Biochemist: The target is a DUF3194 domain-containing protein from an unclassified Candidatus Bathyarchaeota archaeon: MRKMRLTYEQLERLCEIAEEAARRYITSRIPKRRISDISISVDSMDSETLNLRVDVEVRLSPVLRYVDVEELVKGAVNAAFKTAEDYLREISCHSRQSNP

The starting nanobody, numbered sequentially along its chain, is: QVQLVESGGGVVQPGRSLRLSCAASGSTSDILAMGWYRQAPGKQRELVASIWPWDGSTNYADSVKGRFTISRDNSKNTMYLQMNSLKPEDTAVYYCYALVFNLPGPIKARAYQYWGQGTQVTVSS

Predicted starting complex, target first:
């Protein structure tokens, strides 16, 4: 069994920072006025095994004809998971009383 | 679907080296990242190392920096963890994982993590 034991608060925080990282990735590359819609969700499939699902959807203004949207959303997913990994490494180093 | 099989674990003396392998099969062209976690008895699972071919970066736990090296072969189907200068505190089950990327639509991306079954590394006198 490949279990990761996070507190409920840690899991909630993990999902929040991963979502924020994906959003920052997009908004740092595309002016806000050119983003028609942005939808990001980070869900835990199983908190004990740390199976995360990250979904990113971006709609851009038609005036941005040369933006590779697939690369943009791939980068956002990459950013979400890298941030999640960093958080997990951080709490693993500092945790003294982890819940099972 | 992606399947991960670890190998290369064993029993070694302190100061020695081991090389772990993680072979990926299935829809491997969609792998965004691979890495290793470890779990010692009575401890939480912790990140050891990861490799992110998409942007070329690697990440290491502080406890293994300078001793462990993660790499991928040219085929992108196998990841390795070279573990040098092994210490008793490195004793654990080592789990391979992969982050698999999916584009269910032209403006939508999704990723999931997959895990191997683990390989035992024991460092003892």
């Amino acid at each position: 069994m490949r279990k990761m034991r996070l507190t409920y608060e840690q899991l909630e925080r993990l999902c929040e920072i991963a979502e924020e990282a994906a959003r920052r990735y997009i908004t740092s590359r595309i002016p806000k006025r050119r983003i028609s819609d942005i939808s990001i969700s980070v869900d835990s499939m199983d908190s004990e095994t740390l199976n995360l699902r990250v979904d990113v959807e971006v709609r851009l203004s038609p005036v941005l004809r040369y933006v590779d949207v697939e690369e943009l959303v791939k980068g956002a997913v990459n950013a979400a998971f890298k941030t999640a990994e960093d958080y997990l490494r951080e709490i693993s180093c500092h945790s003294r009383q982890s819940n099972p | 679907q992606v399947q991960l099989v670890e190998s290369g674990g064993g029993v070694v003396q302190p100061g020695r080296s081991l090389r772990l392998s993680c072979a990926a099969s299935g829809s491997t062209s969609d792998i965004l990242a691979m890495g290793w976690y470890r779990q010692a008895p009575g401890k939480q699972r912790e990140l050891v190392a990861s490799i992110w071919p998409w942007d070329g970066s690697t990440n290491y736990a502080d406890s293994v920096k300078g001793r462990f090296t993660i790499s991928r072969d040219n085929s992108k189907n196998t990841m390795y963890l070279q573990m040098n200068s092994l210490k008793p505190e490195d004793t654990a089950v080592y789990y391979c994982y992969a982050l698999v990327f999916n584009l269910p639509g032209p403006i939508k991306a999704r990723a999931y993590q997959y895990w191997g079954q683990g390989t035992q590394v024991t460092v003892s006198s």

Where do they meet?

Structural biologist: The binder's CDR3 pairs with a target strand around Val54 to Val58, while CDR2 lies against a helix bearing the target's Lys74, Asn78, Phe81, Lys82 and Glu85. All structures and outcomes here come from computation, not measurement.

Biochemist: What does Ile107Tyr do in the binder's CDR3?

Structural biologist: It is predicted to bind better, and becomes the current lead. Isoleucine touches the target's Glu57, Val58, Arg59 and Val69. Tyrosine keeps the backbone hydrogen bond to Val58 but packs only on Arg59, perhaps because a flat ring suits arginine. The binder's Leu32 also gains target Val77.

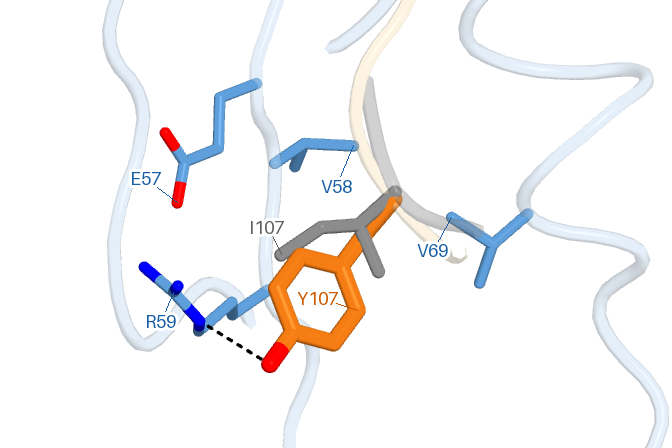
Ile107Tyr near target Glu57, Val58, Arg59 and Val69, with the old side chain gray, the new one orange and target residues blue. Here and below, any dashes link polar atoms that lie close in one sampled model; the text follows the consensus of the predictions, so the two can differ.

Biochemist: And Lys108Asp, next door?

Structural biologist: That mutant is predicted to bind far more weakly. Lysine rests on the target's Glu57, whereas aspartate only grazes Val56. With target Asp55 also nearby, this stretch probably repels another acid.

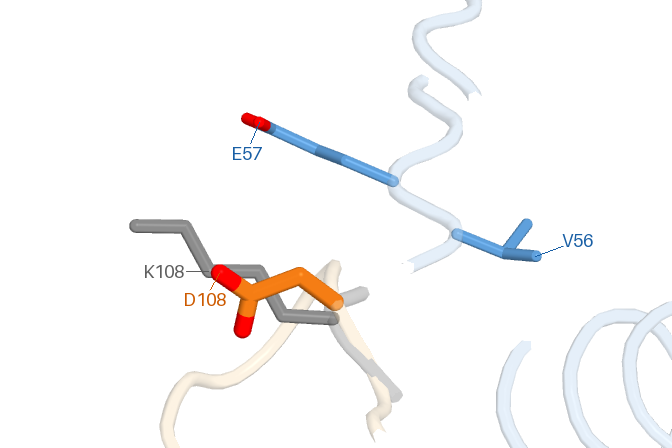
Lys108Asp beside target Val56 and Glu57.

Biochemist: What about Asp55Ser in CDR2?

Structural biologist: It is predicted to bind worse than the current lead. The binder's aspartate hydrogen-bonds to target Asn78 and forms a salt bridge with Lys82. Serine, shorter and uncharged, keeps neither, which likely explains the decline.

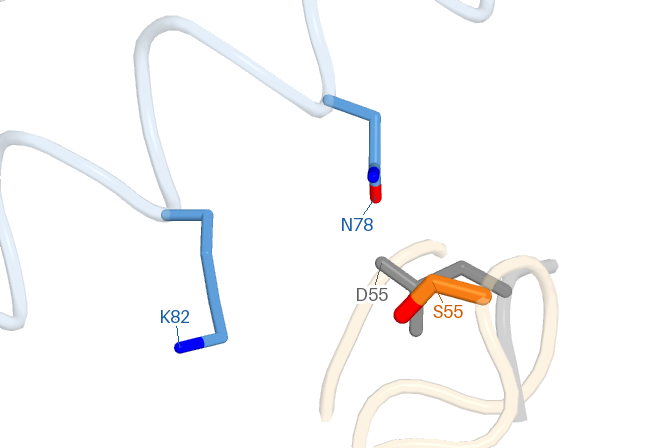
Asp55Ser with target Asn78 and Lys82.

Biochemist: How does Ser50His fare in the same loop?

Structural biologist: Binding is predicted to be much worse. Serine hydrogen-bonds to the target's Glu85, but with histidine no reliable complex emerges. The ring may be too bulky, though there are no new contacts to check.

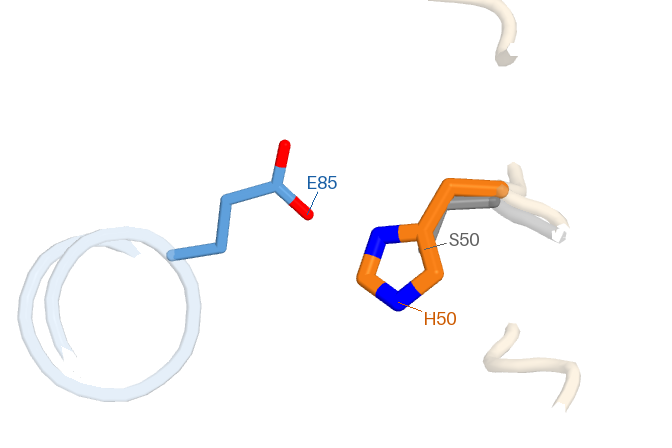
Ser50His next to target Glu85.

Biochemist: Suppose CDR3 takes Lys108Tyr, Ala111Gln and Gln113Leu together.

Structural biologist: The combination is predicted to bind more weakly. Tyr108 trades the target's Glu57 for a hydrogen bond to its Asp55. Gln111 hydrogen-bonds to the target backbone at Leu52 and Val54, while Leu113 gives up a bond to Leu52 and packing on Phe81 to touch Asn51. The binder's Arg110 and Tyr112 lose strand packing too, but no single swap can be blamed.

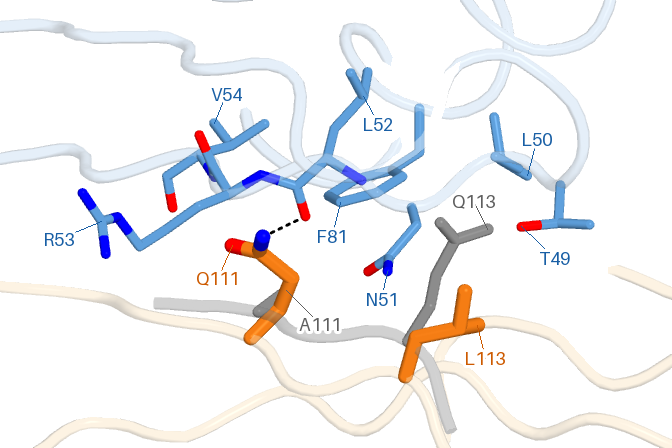
Ala111Gln and Gln113Leu among target Asn51, Leu52, Arg53, Val54 and Phe81.

Biochemist: What happens with Trp54Lys in CDR2?

Structural biologist: It is predicted to bind far worse. Tryptophan hydrogen-bonds to the target's Glu71 and covers Lys74, Gly75 and Asn78. Lysine makes a salt bridge to Glu71 but loses that packing. Glycine leaves the helix surface open, and a broad ring seems to fill the space better.

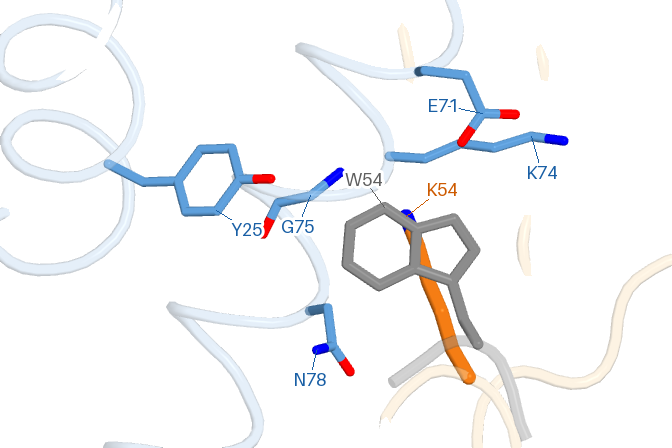
Trp54Lys with target Glu71, Lys74, Gly75 and Asn78.

Biochemist: And Ser57Pro in CDR2 with Phe101Gln in CDR3?

Structural biologist: The pair is predicted to bind much more weakly. Proline lacks serine's hydroxyl and loses its hydrogen bond to target Lys82. Glutamine keeps phenylalanine's contact with target Lys74 but not the hydrophobic one with Val77. Either loss could matter.

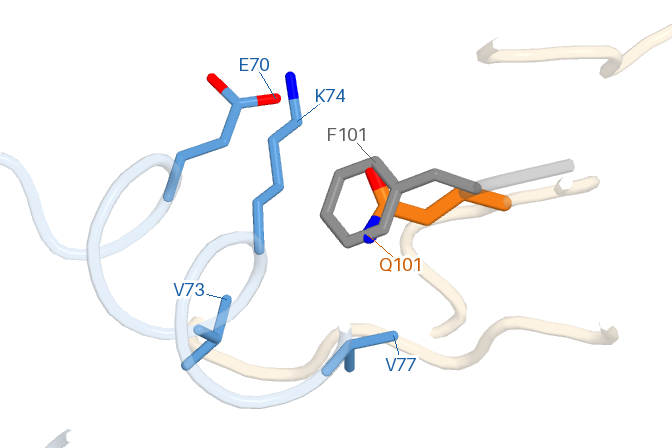
Phe101Gln near target Val73, Lys74 and Val77.

Biochemist: What does Gln113Thr do alone?

Structural biologist: It is predicted to bind about as well as the current lead, which stays. Glutamine's hydrogen bond to the target's Leu52 backbone gives way to bonds with the Leu50 backbone and Asn51, and packing on Phe81 remains. It looks like an even exchange.

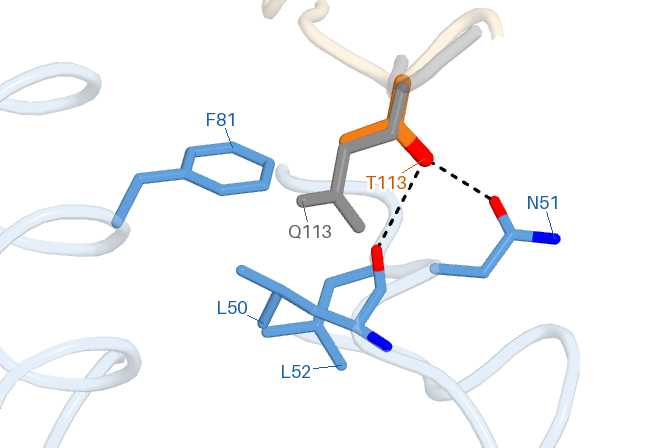
Gln113Thr with target Leu50, Asn51, Leu52 and Phe81.

Biochemist: How about Leu32Asn in CDR1 with Tyr107Trp?

Structural biologist: This mutant is predicted to bind worse. Leucine packs on the target's Lys74, Val77 and Asn78, whereas asparagine only hydrogen-bonds to Asn78. Tryptophan keeps tyrosine's contacts and adds packing on target Val58 and Val69. Lost hydrophobic cover on the helix may outweigh that, but the swaps aren't separated.

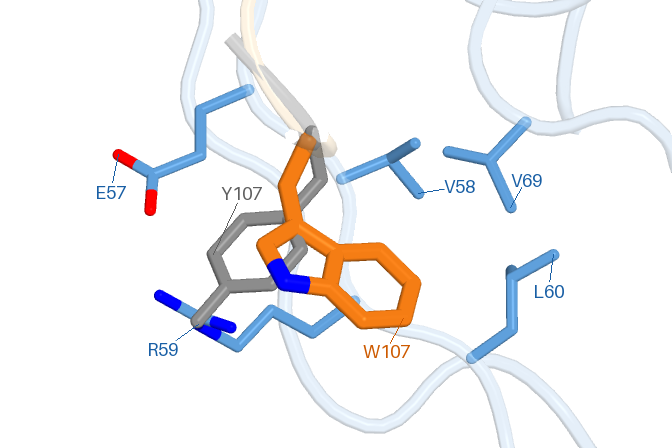
Tyr107Trp against target Val58, Arg59 and Val69.

Biochemist: What of Leu99Gln, Lys108Leu and Gln113Asn, all in CDR3?

Structural biologist: Predicted binding is essentially unchanged, so none is kept. Position 99 still touches the target's Phe81, and 108 its Glu57. Asn113 leaves Phe81 but hydrogen-bonds to the target backbone at Leu50 and Leu52. A positive charge at 108 seems dispensable, unless the other swaps compensate.

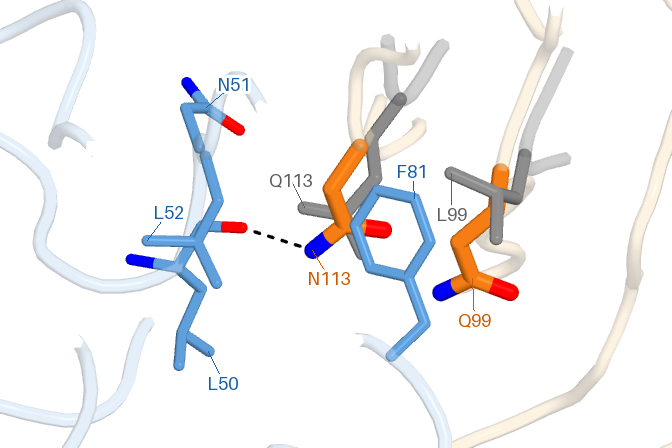
Gln113Asn and Leu99Gln near target Leu50, Leu52 and Phe81.

Biochemist: And Leu99Ile, Lys108Arg and Ala109Val in that loop?

Structural biologist: Together they are predicted to bind far more tightly, and all three enter the current lead. Ile99 stays on the target's Phe81. Arg108 keeps Glu57 and adds a salt bridge to target Asp55. Val109 retains the backbone bond to Val56 and extends alanine's packing from Val73 to Lys74 and Val77. Charge pairing and fuller packing could both contribute.

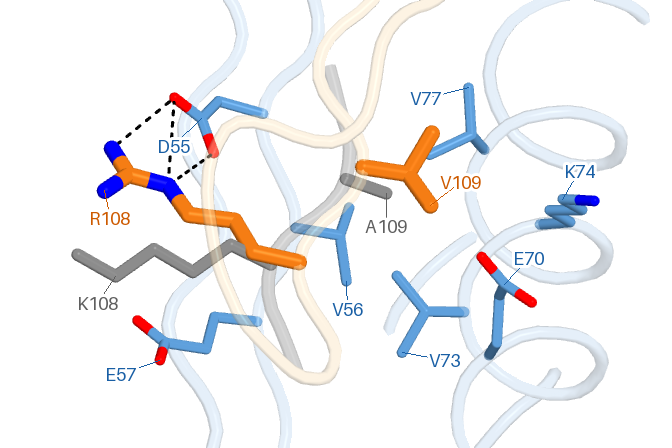
Ala109Val and Lys108Arg with target Asp55, Glu57, Val73, Lys74 and Val77.

Biochemist: What does Ala111Ile do, two residues along?

Structural biologist: It is predicted to bind far worse. Alanine makes a backbone hydrogen bond to the target's Val54 and sits against Phe81, while the isoleucine mutant has no dependable placement. Glutamine finds room here, albeit in a mutant predicted to be weaker, so branching near the backbone may be the obstacle.

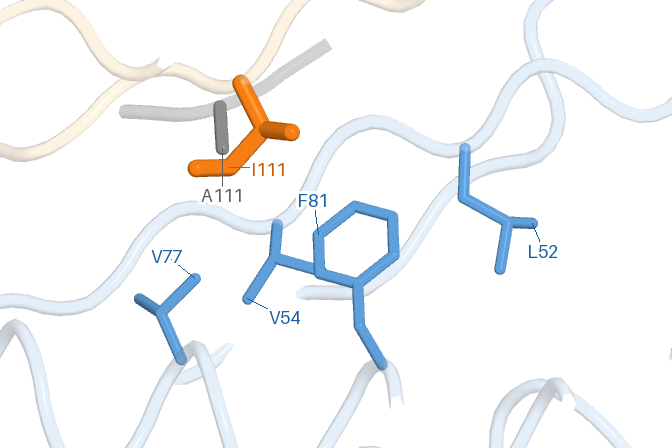
Ala111Ile amid target Leu52, Val54, Val77 and Phe81.

Biochemist: Back in CDR2, what about Trp52Tyr?

Structural biologist: The mutant is predicted to bind more weakly. Both rings pack on the target's Asn78, Phe81, Lys82 and Glu85, and tyrosine even adds a hydrogen bond to Glu85. Those contacts don't explain the result, though tryptophan's larger surface may count.

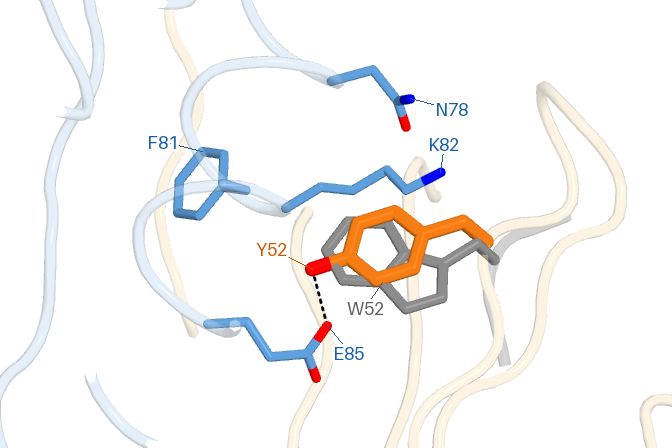
Trp52Tyr against target Asn78, Phe81, Lys82 and Glu85.

Biochemist: And Ser57Thr in CDR2 with Arg110Pro in CDR3?

Structural biologist: This pair is predicted to bind better, and joins the current lead. Threonine preserves the hydrogen bond to target Lys82. Proline gives up arginine's salt bridge to target Asp55 but still packs there, and removes a positive charge close to target Arg53. The binder's Asp30 also gains a salt bridge with target Lys74. Less repulsion or a stiffer loop may help, but neither swap is seen alone.

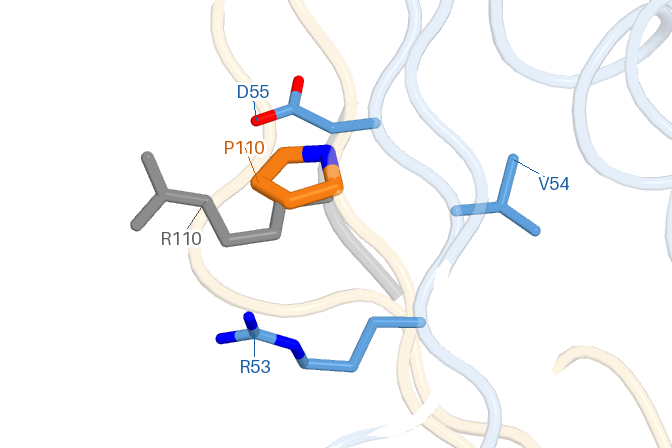
Arg110Pro beside target Arg53, Val54 and Asp55.

Biochemist: What follows from Trp52Gln, Asp55Met and Ile99Leu?

Structural biologist: Binding is predicted to be much weaker, and no convincing arrangement emerges. In the current lead, Trp52 packs on the target's Phe81 and Lys82, Asp55 bonds to Asn78 and Lys82, and Ile99 touches Phe81. Leu99 is accommodated in earlier leads, so losing the ring and the charge is the likelier cause.

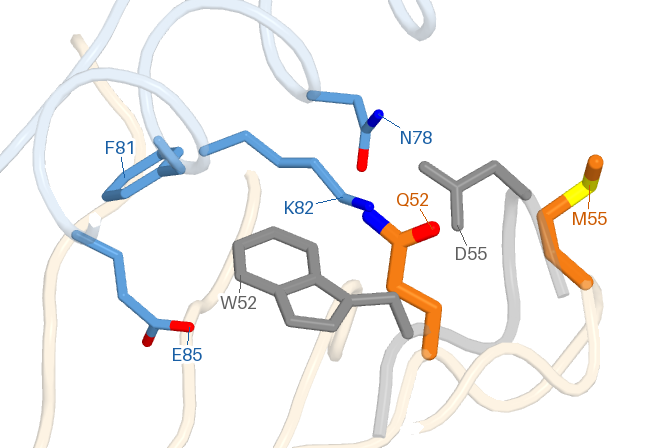
Trp52Gln and Asp55Met, laid onto the earlier design's pose, near target Asn78, Phe81, Lys82 and Glu85.

Biochemist: And Trp52Ser by itself?

Structural biologist: It is predicted to bind far worse. Serine loses tryptophan's packing on the target's Phe81 and Lys82 and merely brushes Asn78. With the milder decline for tyrosine, that suggests ring size matters here.

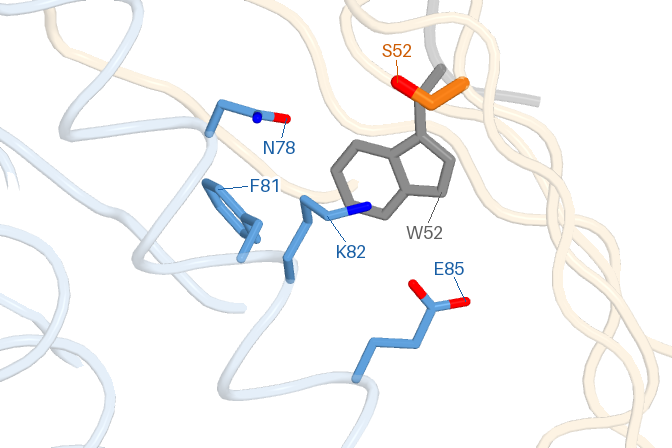
Trp52Ser with target Asn78, Phe81, Lys82 and Glu85.

Biochemist: Which design comes out best overall?

Structural biologist: The one carrying Ser57Thr, Leu99Ile, Ile107Tyr, Lys108Arg, Ala109Val and Arg110Pro. It is predicted to bind far more tightly than the start, with a confidently modelled interface: QVQLVESGGGVVQPGRSLRLSCAASGSTSDILAMGWYRQAPGKQRELVASIWPWDGTTNYADSVKGRFTISRDNSKNTMYLQMNSLKPEDTAVYYCYAIVFNLPGPYRVPAYQYWGQGTQVTVSS

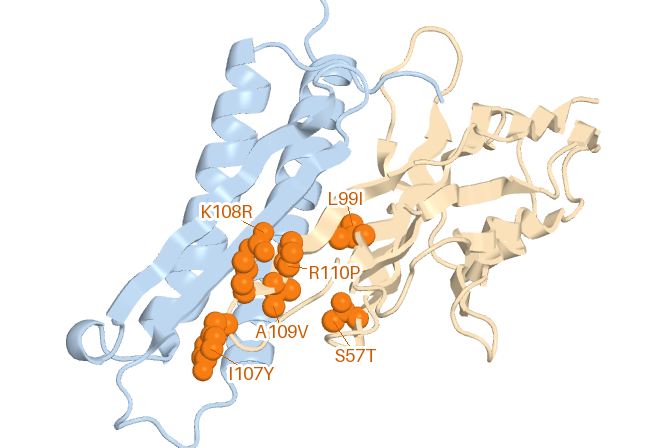
The final complex, with the target pale blue, the binder pale orange and side chains that differ from the start as orange spheres.

Biochemist: So what does this target want from a binder?

Structural biologist: Along the strand, the predictions favor backbone pairing from binder positions 107, 109 and 111 to target Val58, Val56 and Val54, with tyrosine at 107 and alanine at 111. As a group they favor isoleucine at 99, arginine at 108 facing the target's acids and valine at 109 reaching the helix, and as a pair, threonine at 57 and proline at 110. Position 113 accepts different polar side chains.

On the helix, they favor tryptophans at binder positions 52 and 54, aspartate at 55 for target Lys82, and a small serine at 50 for Glu85. Hydrophobic residues at 32 and 101 look useful, though less certainly. They argue against an acid at 108, histidine at 50, isoleucine at 111, and trading either tryptophan's broad packing for a new polar contact.